Swaps in a minibinder against a Burkholderiaceae WGR domain-containing protein

Target, a WGR domain-containing protein from Burkholderiaceae (possibly a single domain of it): MIAVPPIDLKQGHVARWESTTRFYELRLFRDFFGSPVALRSWGQKDGTRIRTLQTILEADHECAPLFRLVIKRMRGRPYTLCKIC

Starting minibinder: SPKAQAALEAIAKKFPDLEPIPTETKLGDFRVSLVAIDGNDSVHITIKSTDPKKPPVVALGLPRGEDNEKLKKLLADVEKWLEENKDALGVELN

Predicted starting complex, target first:
């Protein structure tokens, strides 16, 4: 069971899942205009075919539900959580 | 915002390590971003356009990676180039 850490946008968060050849990564941070941002990245672990999606959130309280949604989705896939900080 | 998009494309052409990223938002302003990722660390450049009558505003930095010398160098190079070219790009620096 994976719990969402207490959200700290000053420090930011990185969560990374890996399969044998691929990764999926969620980053949460505050952008330099003050908005909370989720940055999702995925692709091959060798650095090829990397895709990224940025979501600019309206409020800090949206961070934990988004983090929980990603954790739920990754449980349904053949990936292992390698880092959560 | 055609001005913000044009500025993003110019920066990306000059600094190929920065990747444009698709952005979704519920906010009413227009934002586009470039990112470079190195492990847990990143450089993030965002161009925001709120009022189409005004120049877009560029903000940049390292959300994470204050000890990452490669990304700090990239950030410093981008900052210098932007200072020299902001008028030609039609942007303001935050």
């Amino acid at each position: 069971m994976i719990a969402v850490p207490p959200i700290d946008l000053k420090q930011g968060h990185v969560a990374r899942w890996e399969s044998t050849t691929r990764f999926y990564e969620l980053r949460l941070f505050r952008d330099f205009f003050g908005s909370p941002v989720a940055l999702r990245s995925w692709g091959q672990k060798d650095g090829t075919r990397i895709r990224t999606l940025q979501t600019i959130l309206e409020a800090d309280h949206e961070c934990a539900p988004l983090f929980r949604l990603v954790i739920k989705r990754m449980r349904g896939r053949p990936y292992t959580l390698c880092k959560i900080c | 915002s055609p001005k913000a998009q044009a500025a993003l494309e110019a920066i990306a052409k000059k600094f190929p390590d920065l990747e444009p990223i698709p952005t979704e938002t519920k906010l009413g302003d227009f934002r586009v971003s470039l990112v470079a990722i190195d492990g847990n660390d990143s450089v993030h450049i965002t161009i925001k356009s709120t009022d189409p009558k005004k120049p877009p505003v560029v903000a940049l930095g390292l959300p994470r990676g204050e000890d990452n010398e490669k990304l700090k160098k990239l950030l410093a190079d981008v900052e210098k180039w932007l200072e020299e070219n902001k008028d030609a790009l039609g942007v303001e620096l935050n």

All structures and binding outcomes below were predicted by a model, and experiments might show otherwise.

Trial 1. The swaps L27F/N40I changed two binder loops. L27 had rested against target E58, while N40 had hydrogen-bonded to target K83 and, through its backbone, to target R27. The design ranked about level with the start, which remained the running best. F27 still met E58, and I40 kept the backbone bond while lying against target V14 and K83. A salt bridge from binder E24 to target R40 disappeared. Added nonpolar contact may have offset the lost polar bonds.

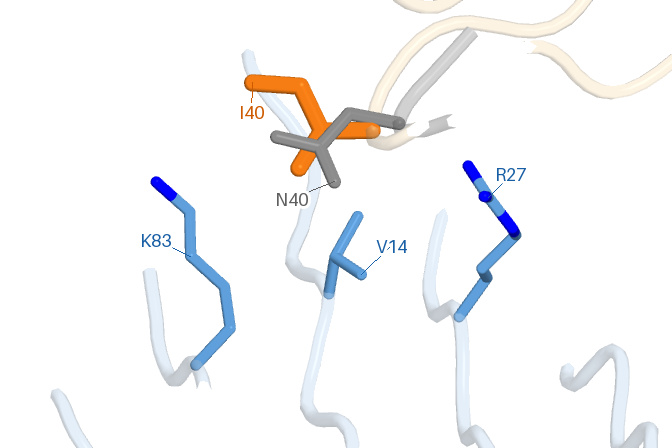
N40I beside target V14, R27 and K83, with the old side chain in gray, the new one in orange and target residues in blue. Here and below, any dashes link polar atoms that lie close in one sampled model; some don't hold up in repeat predictions, and the text doesn't count them.

Trial 2. I21L/L60I exchanged isomers at a loop position that touched target T52 and Q54 and a third-strand position that only grazed target F32. By the model, the design was less likely to bind, and it was dropped. L21 traded T52 for target L39, and I60 remained marginal. Binder N40 lost target K83, and binder P63 lost F32. Altered branching may have shifted the fit, though neither swap could be blamed alone.

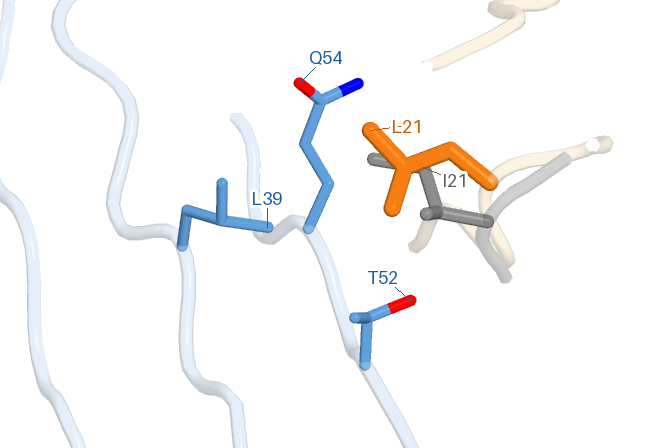
I21L with target L39, T52 and Q54.

Trial 3. A59M lengthened a residue in the binder's third strand that sat against target F32 and F33. The design ranked far lower than the running best, and the model could not place it on the target with confidence. Alanine probably let the two aromatic rings approach the strand closely, leaving no room for methionine.

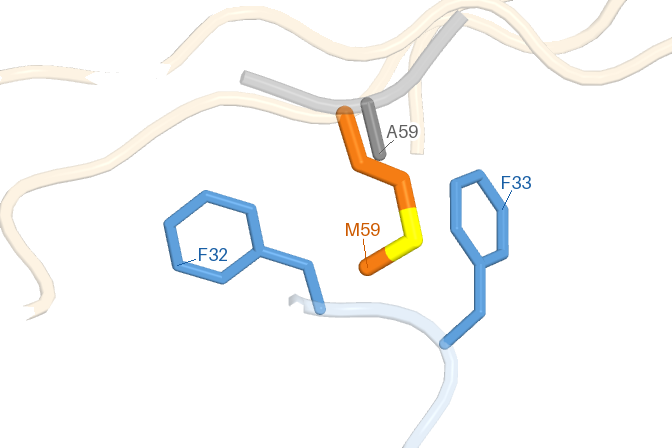
A59M with target F32 and F33.

Trial 4. Two binder loop residues changed in R64K/N94H. R64 had hydrogen-bonded to the backbone of target Q11 and G12 and touched V14, while the terminal N94 lay against target F33. The pair ranked lower and was discarded. H94 kept F33 and added a bond to the target backbone at F32, but K64 merely brushed its neighbors. Lysine preserved the charge, so the loss may have reflected arginine's longer reach and broader hydrogen-bonding group, although H94 could also have contributed.

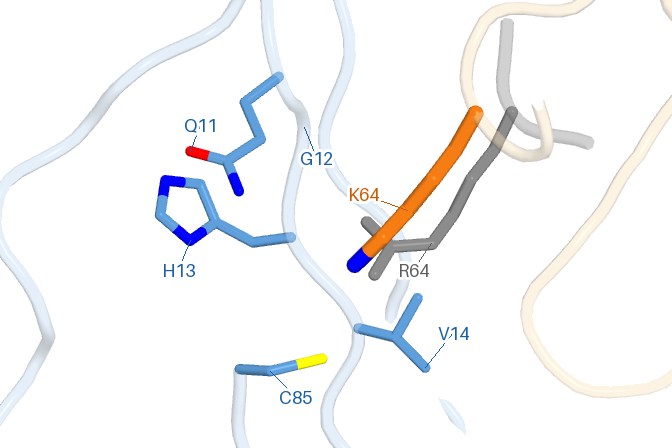
R64K with target Q11, G12, V14 and C85.

Trial 5. I21M put a flexible, unbranched side chain at the binder loop position next to target T52 and Q54. The model judged this design less likely to bind than the running best. M21 touched target L39 and Q54 but left T52, and target F33 gained contact with binder R31 while losing binder N94. Isoleucine's compact shape seemed to suit this strand surface better.

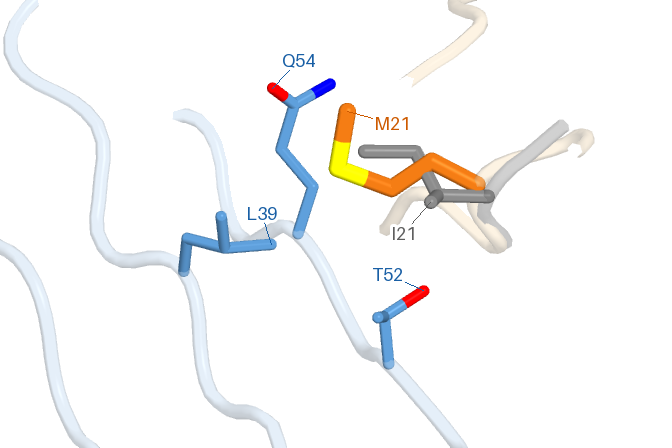
I21M with target L39, T52 and Q54.

Trial 6. In the same binder loop, T25Y replaced a threonine that had only skimmed target I56. The ranking fell far below that of the running best. Y25 made fuller contact with I56 and binder P22 reached target T52, but binder L27 came away from target E58. The large ring may have displaced a loop that needed to lie closely along the target's strand.

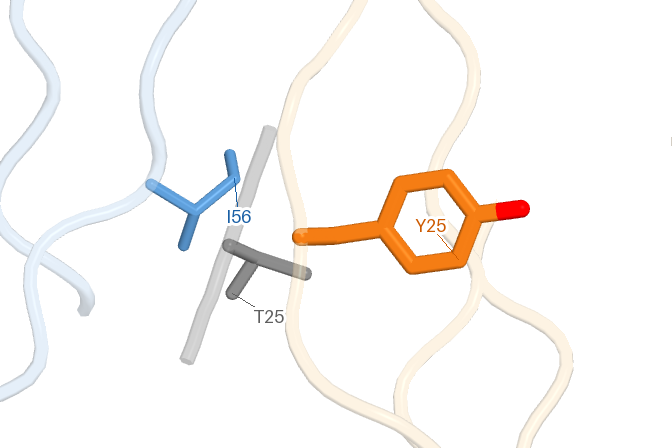
T25Y with target I56.

Trial 7. I21L was tested alone, again replacing the binder isoleucine that contacted target T52 and Q54. It ranked lower, so I21 stayed. Leucine kept those neighbors and added target L39, while binder R64 lost its bond to the target backbone at Q11. Extra contact was therefore no guarantee of improvement. Isoleucine branches at its first side-chain carbon, which favors an extended backbone and may have helped neighboring P22 pair with Q54.

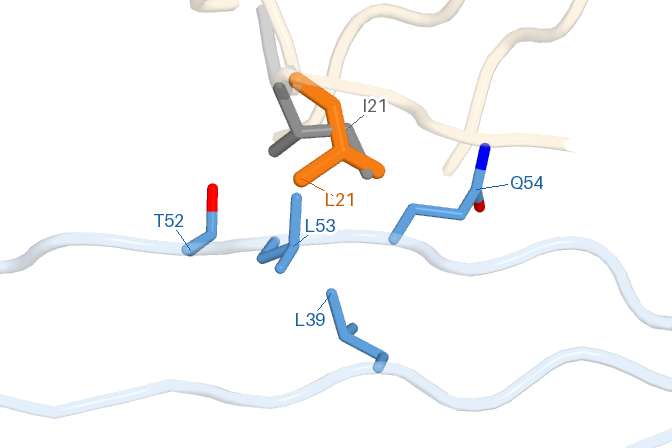
I21L with target L39, T52, L53 and Q54.

Trial 8. R64H on its own replaced the binder arginine that reached target V14 and the backbone of Q11 and G12. Binding became less likely, by the model, and the swap was set aside. H64 bonded to Q11 but only touched G12 and lost V14, and binder N94 left target F33. Like lysine, histidine failed to hydrogen-bond to G12, suggesting that arginine's length and geometry suited this target loop.

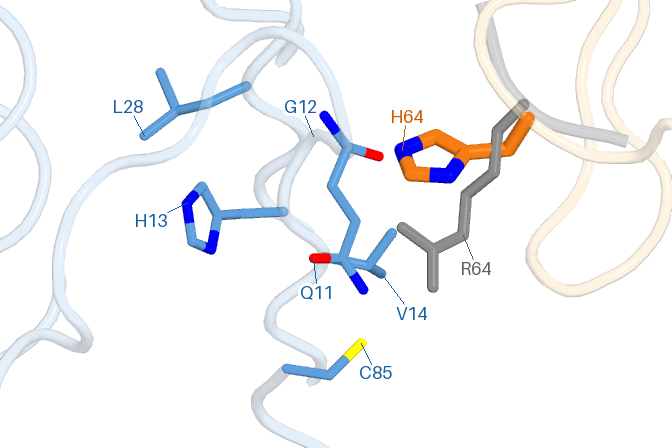
R64H with target Q11, G12 and V14.

Trial 9. V91I added a methylene group to a loop residue near the binder's C terminus that had no stable contact with the target. The design ranked far higher and became the running best. I91 made no lasting target contact either, so the contacts did not explain the gain. Better packing within the binder was one possibility.

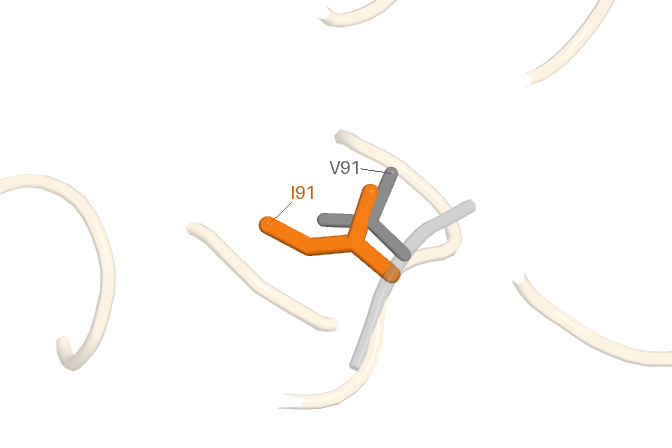
V91I, with no target residue near enough to be drawn.

Trial 10. D41P altered a residue in the binder's second strand that lay just within reach of target R27. It ranked below the new running best. P41 remained peripheral, but binder I37 lost contact with R27, binder N40 lost its bond to target K83, and the bridge from binder E24 to target R40 broke. Proline restricts the backbone and lacks an amide hydrogen, so it may have distorted the adjoining turn.

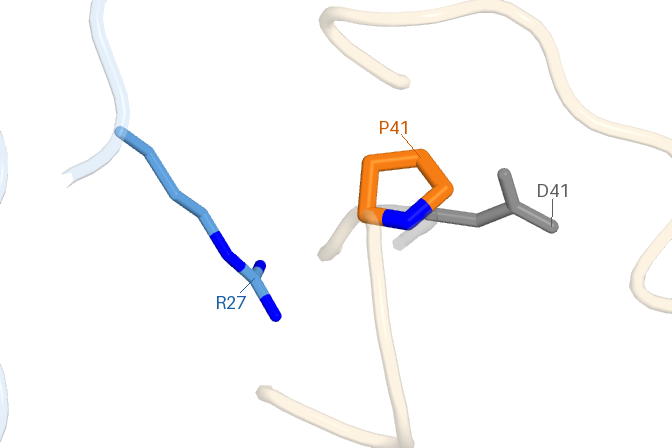
D41P with target R27.

Trial 11. E24L removed a charge from the binder loop. E24 had formed a salt bridge with target R40, touched L53, hydrogen-bonded to T55, and paired its backbone with Q54 and I56. The result was less likely to bind, by the model, and was not kept. L24 retained the backbone pairing and L53 but lost R40 and T55, and binder T25 lost its bond to the I56 backbone. A purely nonpolar side chain seemed poorly matched to this partly polar site.

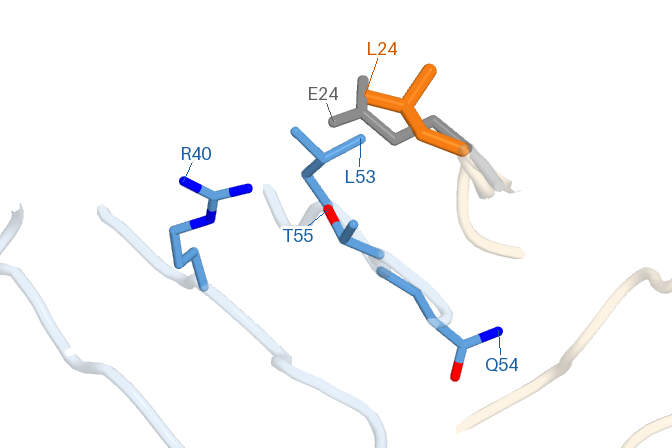
E24L with target R40, L53, Q54 and T55.

Trial 12. S33D introduced a charge in the binder's first strand, where serine had hydrogen-bonded to target Q54. This design ranked far lower than the running best. D33 still bonded to Q54, and binder H44 gained target F32, but binder E24, T25 and L27 lost interactions with target R40, I56 and E58, respectively. A larger, charged group was probably costly to bury here and may have pushed the nearby loop away.

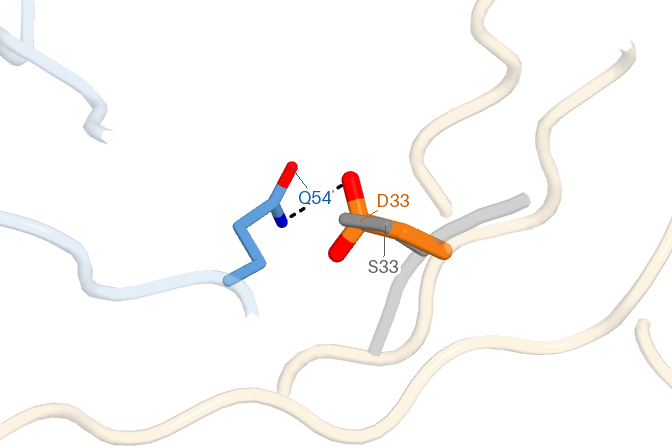
S33D with target Q54.

Trial 13. I21F/E24S enlarged the binder residue beside target T52 and Q54 and shortened the one that bridged to target R40 and paired with Q54 and I56. The model rated the pair far less likely to bind, and it was rejected. F21 spread across target L39, S41, T52 and L53, while S24 bonded to Q54 and T55 but lost R40 and I56. Binder T25 also lost its bond to I56, as did binder H44 to Q54. The loop appeared to have tilted toward T52, though the two swaps' effects could not be separated.

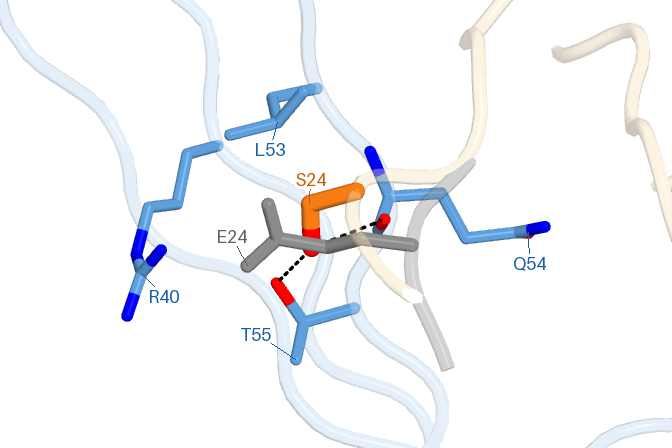
E24S with target R40, L53, Q54 and T55.

Trial 14. E24T placed a short, branched, polar residue where the binder's glutamate had engaged target R40 and the strand from L53 to I56. The ranking was essentially unchanged, and the running best kept E24. T24 gave up R40 and L53 but preserved the bond to T55 and the backbone pairing with Q54 and I56. Set beside the leucine result, this suggested that polarity and intact strand pairing mattered more than the salt bridge.

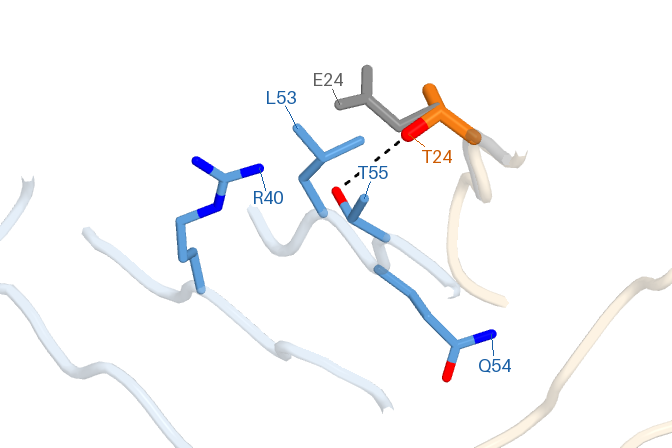
E24T with target R40, L53, Q54 and T55.

Trial 15. I21Y/H44N changed the binder isoleucine next to target T52 and Q54, along with a second-strand histidine that lay against target F29 and bonded to Q54. Together they ranked far lower and were discarded. Y21 added target L39 and L53, and binder V35 also reached L39, whereas N44 kept F29 but lost Q54. Crowding by the tyrosine, the missing hydrogen bond, or both could have been responsible.

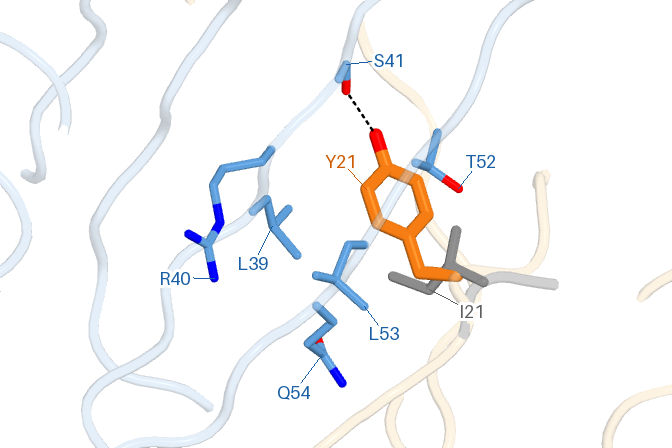
I21Y with target L39, T52, L53 and Q54.

Trial 16. K26S shortened a binder loop lysine that lay alongside target E58. By the model, this variant was less likely to bind, so K26 remained. S26 formed a hydrogen bond to E58, while binder E24 lost its bridge to target R40. The new bond may not have compensated for removing a positive charge near the acidic E58.

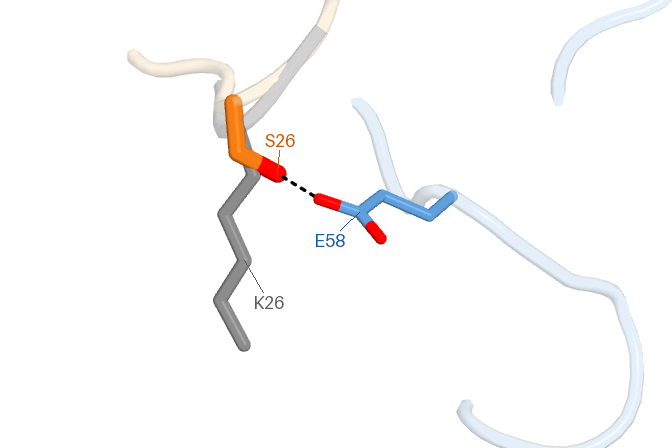
K26S with target E58.

Trial 17. I37K/S42L changed the binder's first and second strands. I37 had leaned on target R27, and S42 had no persistent target contact. The design ranked higher, and both swaps entered the running best. L42 settled against target F29 and L39, while K37 stayed next to R27, despite their like charges, and hydrogen-bonded to target S41. Covering the hydrophobic patch and adding a polar bond could each have helped, but neither swap was tested alone.

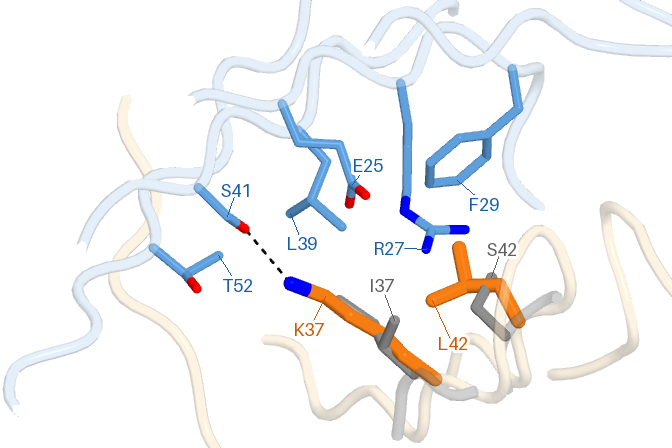
I37K/S42L with target R27, F29, L39 and S41.

Trial 18. P63I replaced a proline in the binder's third strand that rested on target F29 and F32. The model found the design more likely to bind, making it the running best. I63 contacted the same rings, and binder R64 lost its bond to the target backbone at Q11. Isoleucine may have fitted the aromatic surface more fully, or suited the strand better than proline.

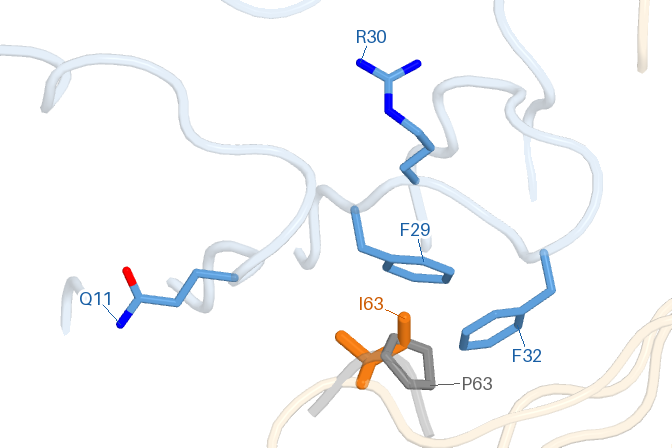
P63I with target F29 and F32.

Trial 19. L27S/R31P changed the binder loop residue against target E58 and a first-strand arginine that bridged to target D31, bonded to S35 and touched I56. The pair ranked about the same as the running best and was not carried forward. S27 had no regular target contact, and P31 retained only I56. Binder T25 lost its bond to I56, while binder R64 gained contact with target Q11. The lost interactions seemed to contribute little, unless the swaps offset each other.

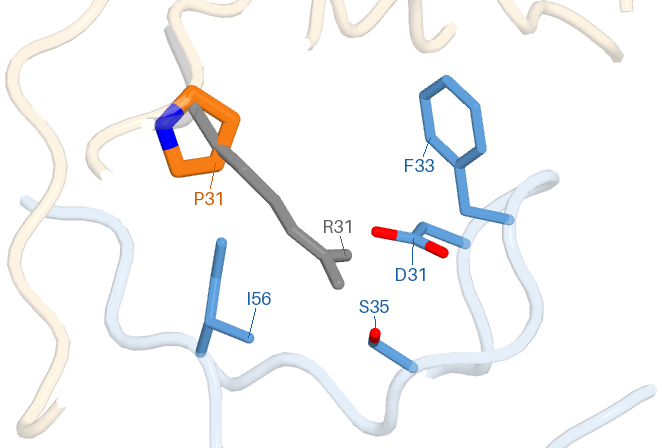
R31P with target D31, F33, S35 and I56.

The best design overall came from trial 18 and carried I37K/S42L/P63I/V91I. It ranked far higher than the start, and its interface was predicted with confidence.

Final minibinder: SPKAQAALEAIAKKFPDLEPIPTETKLGDFRVSLVAKDGNDLVHITIKSTDPKKPPVVALGLIRGEDNEKLKKLLADVEKWLEENKDALGIELN

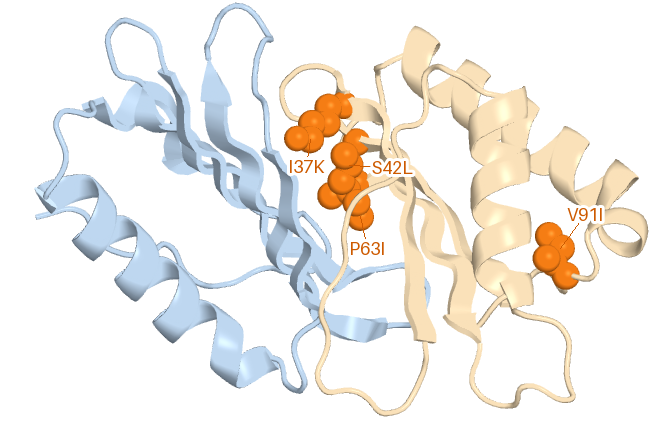
The final complex, with the target in pale blue, the binder in pale orange and side chains that differed from the start as orange spheres.

The predictions favored a binder that paired its backbone with the target strand at Q54 and I56, using binder positions 22 to 25. Around that pairing they preferred isoleucine at 21, a polar glutamate or threonine at 24, threonine over tyrosine at 25, and lysine at 26 near target E58. Target Q54 also took hydrogen bonds from binder T23, H44 and S33, the last best left small and neutral.

On target F29, F32, F33 and L39, the model favored nonpolar side chains sized to the space: alanine at binder position 59, isoleucine at 63 and, together with K37, leucine at 42. It also preferred arginine at 64, reaching the target backbone at G12, and isoleucine at 91, away from the interface. Salt bridges to target R40 and D31 appeared dispensable. The predictions argued against extra bulk at binder positions 25 and 59, a negative charge at 33, leucine at 24, proline at 41, and replacing I21 even with residues that touched more of the target.